The binder covers a patch of strands and adjoining loops on its target, an FeS cluster biogenesis domain-containing protein from Alphaproteobacteria. All structures and effects described here are computed from models of the interface, not measured.

Target sequence: MENNIEITENAQEHIANVLKKDNVKYFRITVLGGGCAGFQYKFDFENKVNSDDILIPGLKIEILVDNTSYNFIKGSTIDYVNELIGSSFKITNPQASSSCGCGTSFSI

Starting binder: QSFYDMIKELFLLLKKNKKNYKKYFYKKMKEYKKKFAKEGKGLEYEIYKDYLEIGFAEGKTQYIFRIPLKKILN

In silico complex, binder last:
Amino acid sequence: MENNIEITENAQEHIANVLKKDNVKYFRITVLGGGCAGFQYKFDFENKVNSDDILIPGLKIEILVDNTSYNFIKGSTIDYVNELIGSSFKITNPQASSSCGCGTSFSI
Amino acid sequence: QSFYDMIKELFLLLKKNKKNYKKYFYKKMKEYKKKFAKEGKGLEYEIYKDYLEIGFAEGKTQYIFRIPLKKILN
Repeated sequence: MENNIEITENAQEHIANVLKKDNVKYFRITVLGGGCAGFQYKFDFENKVNSDDILIPGLKIEILVDNTSYNFIKGSTIDYVNELIGSSFKITNPQASSSCGCGTSFSI
Repeated sequence: QSFYDMIKELFLLLKKNKKNYKKYFYKKMKEYKKKFAKEGKGLEYEIYKDYLEIGFAEGKTQYIFRIPLKKILN
């Protein structure tokens, strides 16, 4: 398993469509915290680049991750799933804890 | 039961109770969060302007699921 962040074809296609539709340059992934149940993730579409940002290499689209967030999310796979009722990003992170009773992994 | 089964049950409940969807959403999500916590699974939720957002964590996988409000209110 590499230390790269894998963005699936489905996720790249979805992100590309949003970037094009909104005329925005970057998709930003932020890890907001860590805990026993996993990480809190935030996704943004924006034009701003910060000095501590890392551009994920080898993609057709431009994805930014700040340096701190990169350390928590490296090695992960990010997928996008479209359902009848709604849609979701799916993040599988080998660094995340397999289970825990805290239940706070998605607080925003 | 699965996260997707919960999403389906929630959606039907909210469509049936459109006028009070916020009340039913928070009440039902609070119940599910408690149940999933006993199973070591994380559940977070919030209402935004155009969608409901539900975060679910199981093992090494997390979902950030969004339901457009128009699918409930229309």

The binder's third strand pairs with the target backbone at S87, F89 and I91, while its first helix rests against target I85. Every mutation is in the binder, and each candidate is built on and compared with the current lead, initially the starting design.

For K60N, predicted binding is steady. This loop position keeps its backbone hydrogen bond to target N93. Asparagine gives up lysine's bonds to the target backbone at P94 and A96 and packs on N93 instead, so those bonds appear dispensable.

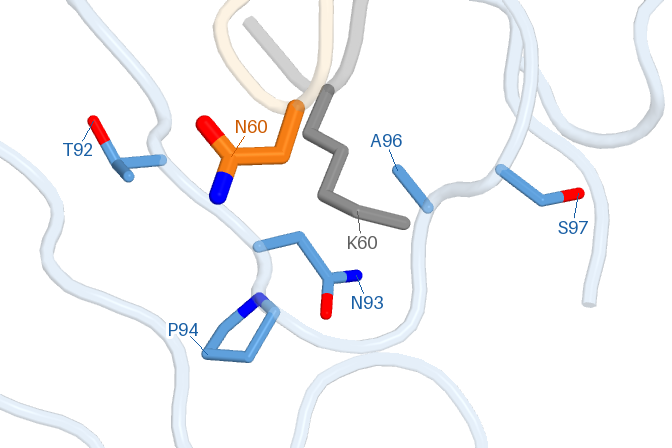
K60N near target N93, P94 and A96, with the old side chain gray, the new one orange and target residues blue. In every panel, a dashed line is a polar contact in that particular model; the description keeps to bonds found in a majority of the models.

When you put F11Y into the first helix, modelled affinity holds. Either ring packs against target I85, and the added hydroxyl finds no partner on the target.

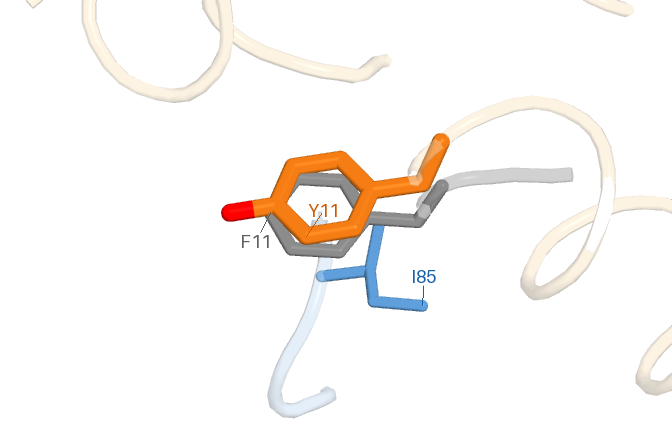
F11Y beside target I85.

With A57M, the binder is predicted to rank below the current lead. Alanine, on the second strand, only grazes target A37, whereas methionine packs against it. The extra contact brings no benefit, perhaps because a long side chain crowds this loop.

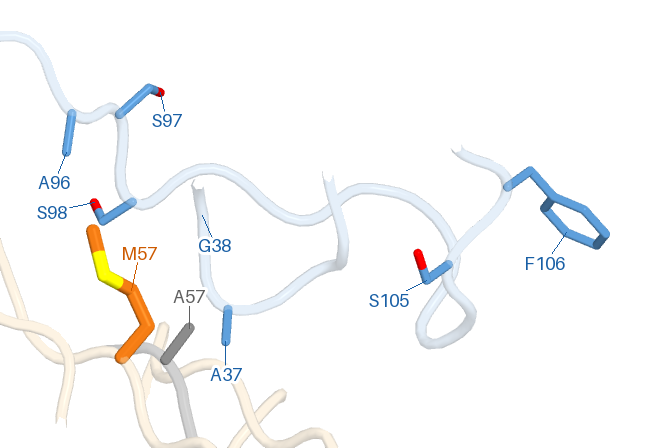
A57M near target A37, G38 and S98.

My read on Y4R+Q62R is probably no real difference in predicted affinity. In the first helix, R4 replaces packing on target E83 with a salt bridge. On the third strand, R62 keeps glutamine's contact with target Y41 and its bonds to the F39 and I91 backbone, trading packing on F39 for a bond to the A37 backbone.

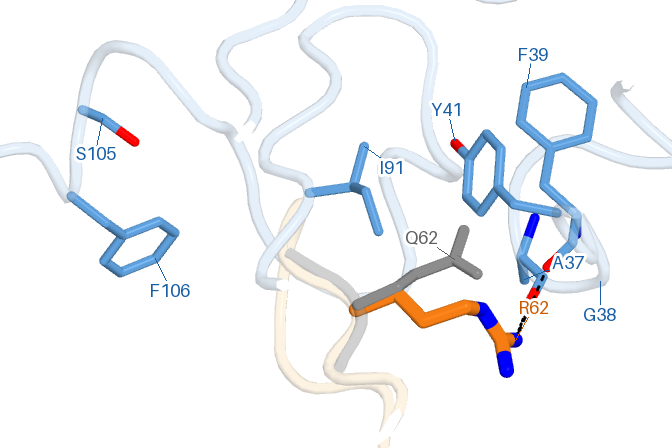
Q62R among target A37, F39, Y41 and I91.

For E44K, computed binding is unchanged. Glutamate on the first strand has no lasting target contact, and lysine merely brushes target A37 and Q40, which may be why reversing the charge matters little.

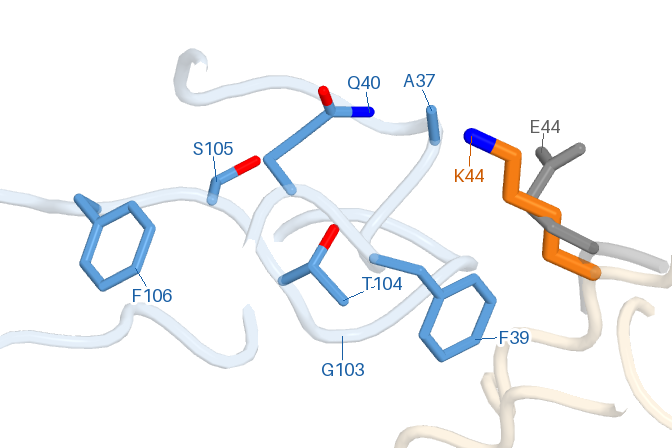
E44K near target A37 and Q40.

When you introduce E44S+F65N, expected affinity stays level. S44 just reaches target Q40. On the third strand, F65 lies across target E83, G86, S87 and S88; asparagine keeps the S88 contact and hydrogen-bonds to the I85 and S87 backbone. Binder K71 loses its bond to target L84. The new polar contacts may offset what is lost.

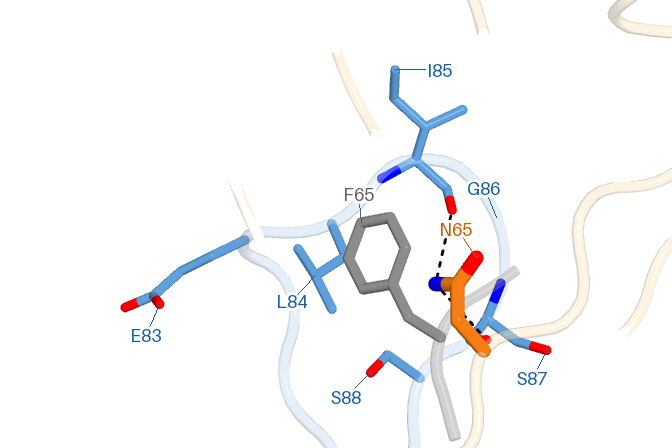
F65N beside target I85, S87 and S88.

With Y63K+F65L, the binder is predicted to fall far below the current lead. The model cannot place it reliably, so there are no new contacts to interpret. Both third-strand rings are gone, Y63 from target K90 and F65 from the stretch around target S87. A lysine facing K90 could be repelled, but neither mutation is isolated.

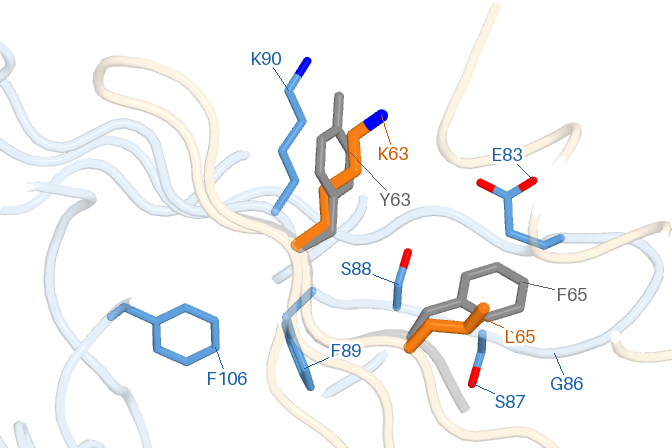
Y63K+F65L with target S87, S88 and K90.

I read F56R+T61Y as a likely large loss in modelled affinity. Again, no dependable pose emerges. F56, on the second strand, has no regular target contact in the current lead, while T61 packs on target K90 and hydrogen-bonds to T92. Either a disturbed binder fold or crowding of the paired strands could be responsible.

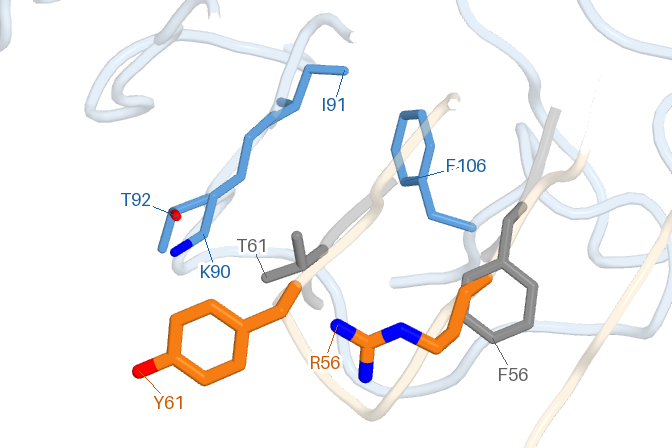
F56R+T61Y with target K90, I91 and T92.

For G40I, predicted binding is lower. Neither residue in this binder loop makes sustained contact with the target, and binder K71 even gains packing on target I85. The contacts do not explain the loss; the loop may need glycine's backbone freedom.

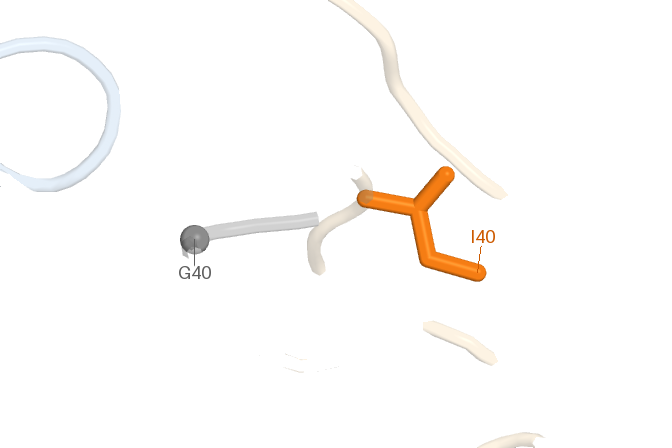
G40I, with the old binder laid onto the new pose and no target residue close enough to draw.

When you put in E44H+K60Y, computed affinity falls sharply. H44 packs on target Q40. Y60 retains the backbone bond to target N93 but leaves P94 and A96 to pack on and hydrogen-bond with S97. A ring may fit poorly at either position, though the contacts do not show which.

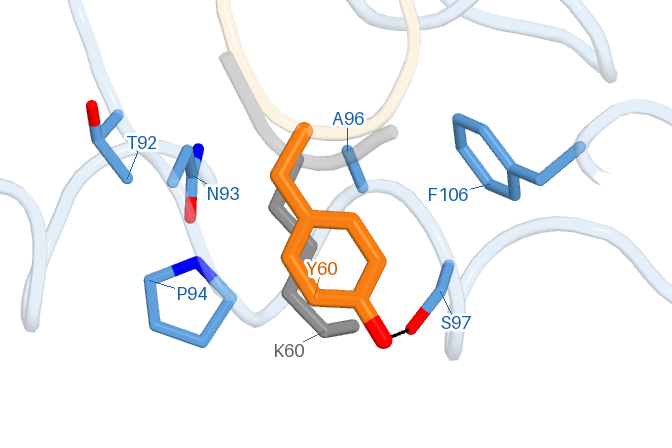
K60Y near target N93, P94, A96 and S97.

With I64S, the binder is expected to rank behind the current lead. Isoleucine on the third strand packs against target Y41, F43 and I91, and serine keeps only the backbone pairing with F89. Although binder K71 picks up target I85, leaving that hydrophobic patch uncovered is the likely cost.

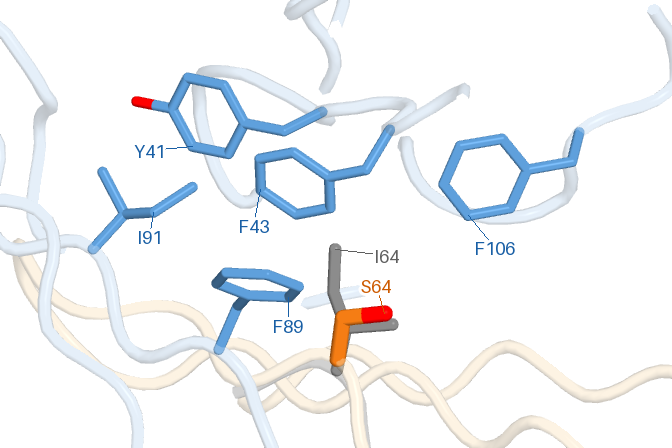
I64S facing target Y41, F43, F89 and I91.

My read on A57I+G59Q is probably a loss in predicted affinity. Position 57 moves from light contact with target A37 to packing on T104, and loop position 59 from skimming target S98 to skimming A96. The result fits a preference for a small residue at 57, but losing the glycine could also contribute.

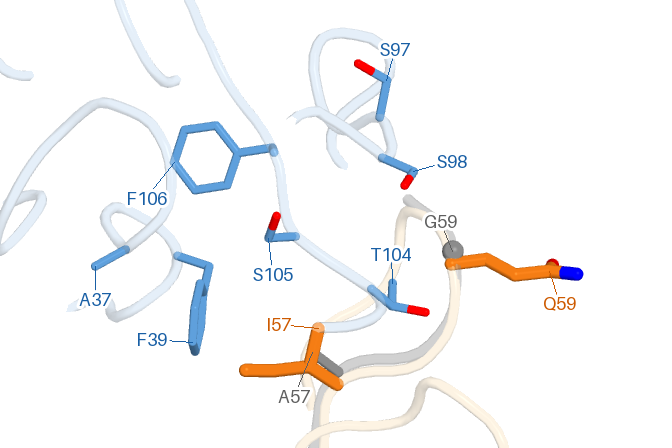
A57I+G59Q near target A37, S98 and T104.

For Q62Y, predicted binding is higher, and this candidate becomes the current lead. Tyrosine gives up glutamine's contacts with target F39 and packs on Q40 and Y41, with the I91 backbone pairing intact. Binder A57 settles against target A37, while binder T61 loses its bond to T92. A broad ring seems to suit this partly aromatic surface better than an amide does.

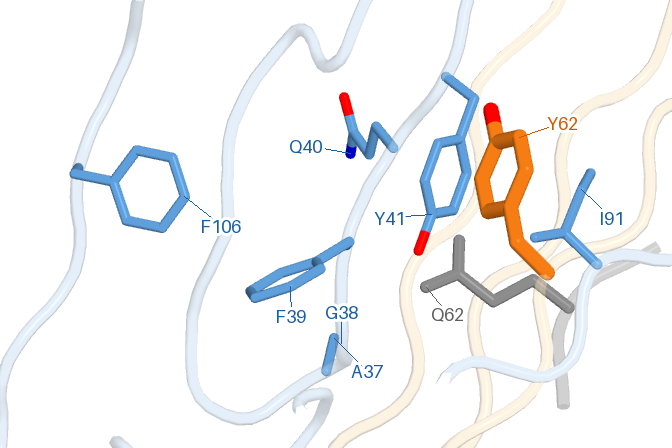
Q62Y beside target F39, Q40, Y41 and I91.

When you add K60N+R66Q, modelled affinity rises, and both mutations are carried forward. N60 keeps the backbone bond to target N93 and exchanges a bond to P94 for packing on A96. Q66 preserves the third strand's pairing with target S87, and binder I64 regains packing on target I91. K60N alone was neutral before Q62Y, but R66Q is not tested alone, so the credit stays with the pair.

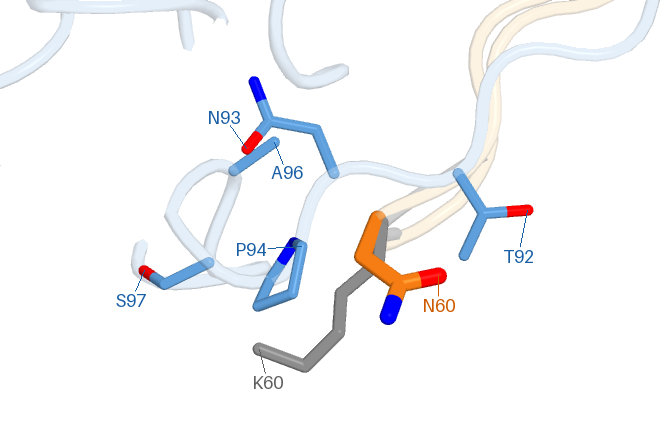
K60N near target N93, P94 and A96.

With Y4R, the binder is predicted to rank alongside the current lead. Tyrosine here only skirts target E83 and S88, and arginine forms a salt bridge with E83. A charge pair at the edge of the site may gain little over its interactions with water.

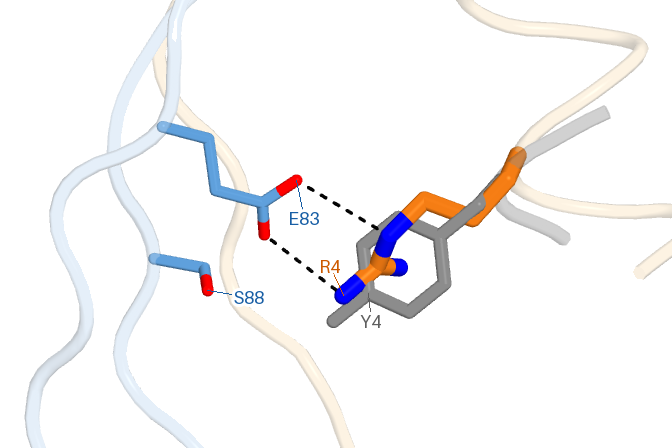
Y4R near target E83 and S88.

I read Y62R as a probable drop in computed affinity. Arginine retains target Y41 and the I91 backbone pairing and bonds to the A37 backbone, but loses packing on Q40 and I91. Added contacts from binder N60 to target N93 and binder T61 to target T92 do not compensate, which again points to the value of the ring.

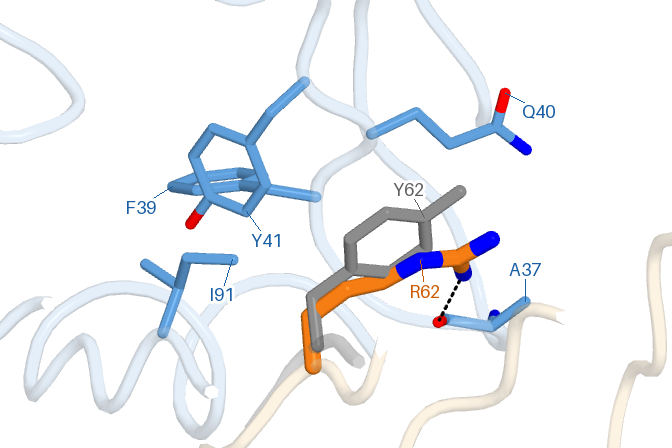
Y62R among target A37, Q40, Y41 and I91.

For Y63E, expected binding is about the same. Glutamate packs on target K90 as tyrosine does, and also packs on and hydrogen-bonds to S88. Binder Y4 gains a bond to target K90, while binder T61 and I64 lose packing on target K90 and I91, respectively. These changes may cancel.

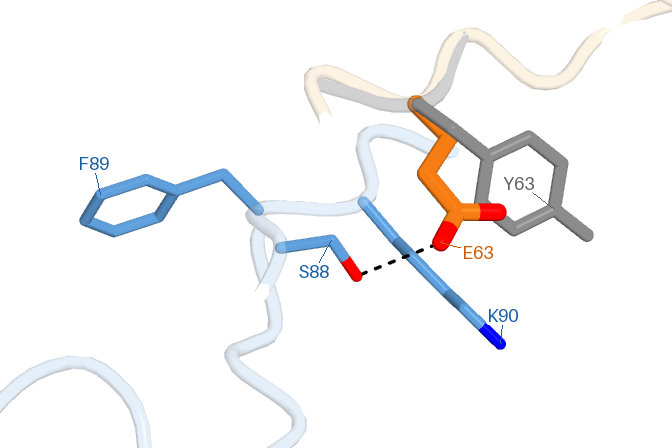
Y63E beside target S88, F89 and K90.

When you combine D5E+Y63E, predicted affinity holds. Position 5, in the first helix, stays clear of the target with either acid. E63 again engages target S88 and K90, and binder I64 again slips off target I91, much as with Y63E alone.

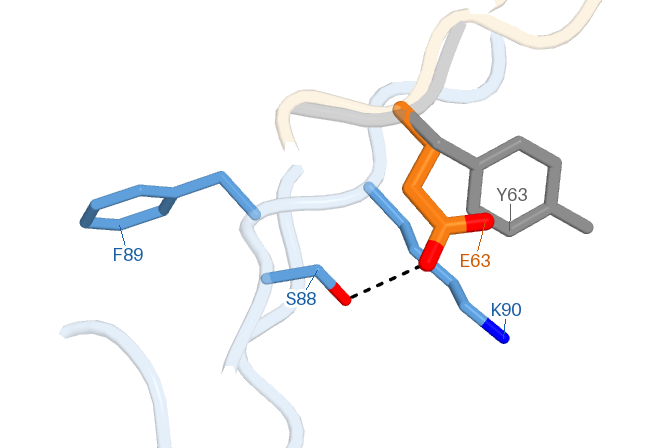
Y63E with target S88, F89 and K90.

The best design overall is K60N+Q62Y+R66Q. It is predicted to bind far better than the starting design, and its interface is modelled with confidence.

Final binder: QSFYDMIKELFLLLKKNKKNYKKYFYKKMKEYKKKFAKEGKGLEYEIYKDYLEIGFAEGNTYYIFQIPLKKILN

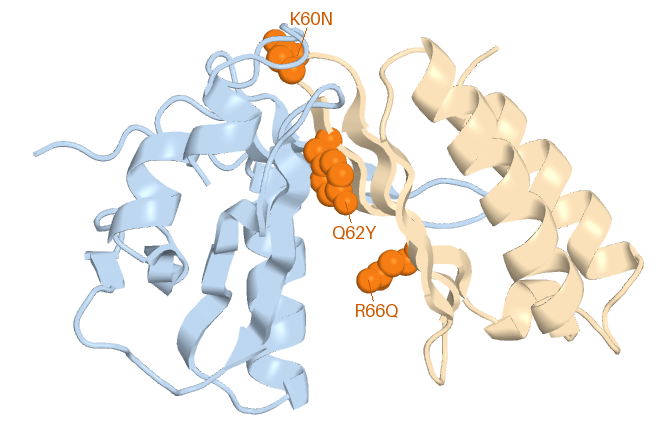
The final complex, with the target pale blue, the binder pale orange and side chains that differ from the start as orange spheres.

The predictions favor a binder whose residues 60, 62, 64 and 66 pair through the backbone with target N93, I91, F89 and S87. The clearest side-chain preferences are tyrosine at binder 62, against target Q40, Y41 and I91, and a hydrophobic residue such as isoleucine at 64, against target F43 and I91. Asparagine at 60 and glutamine at 66 are favored together. Binder I7, K8, F11 and I67 cover target I85, though only position 11 is varied, accepting either phenylalanine or tyrosine.

Binder 63 tolerates tyrosine or glutamate beside target K90, and 65 accepts phenylalanine or, with E44S, asparagine. Charge changes at binder 4 and 44 offer no predicted gain. The models favor keeping binder 57 small and 40 as glycine, and avoiding serine at 64 or a return from tyrosine to arginine at 62. They also disfavor A57I+G59Q and, most strongly, Y63K+F65L, F56R+T61Y and E44H+K60Y, without showing which member of each pair is responsible.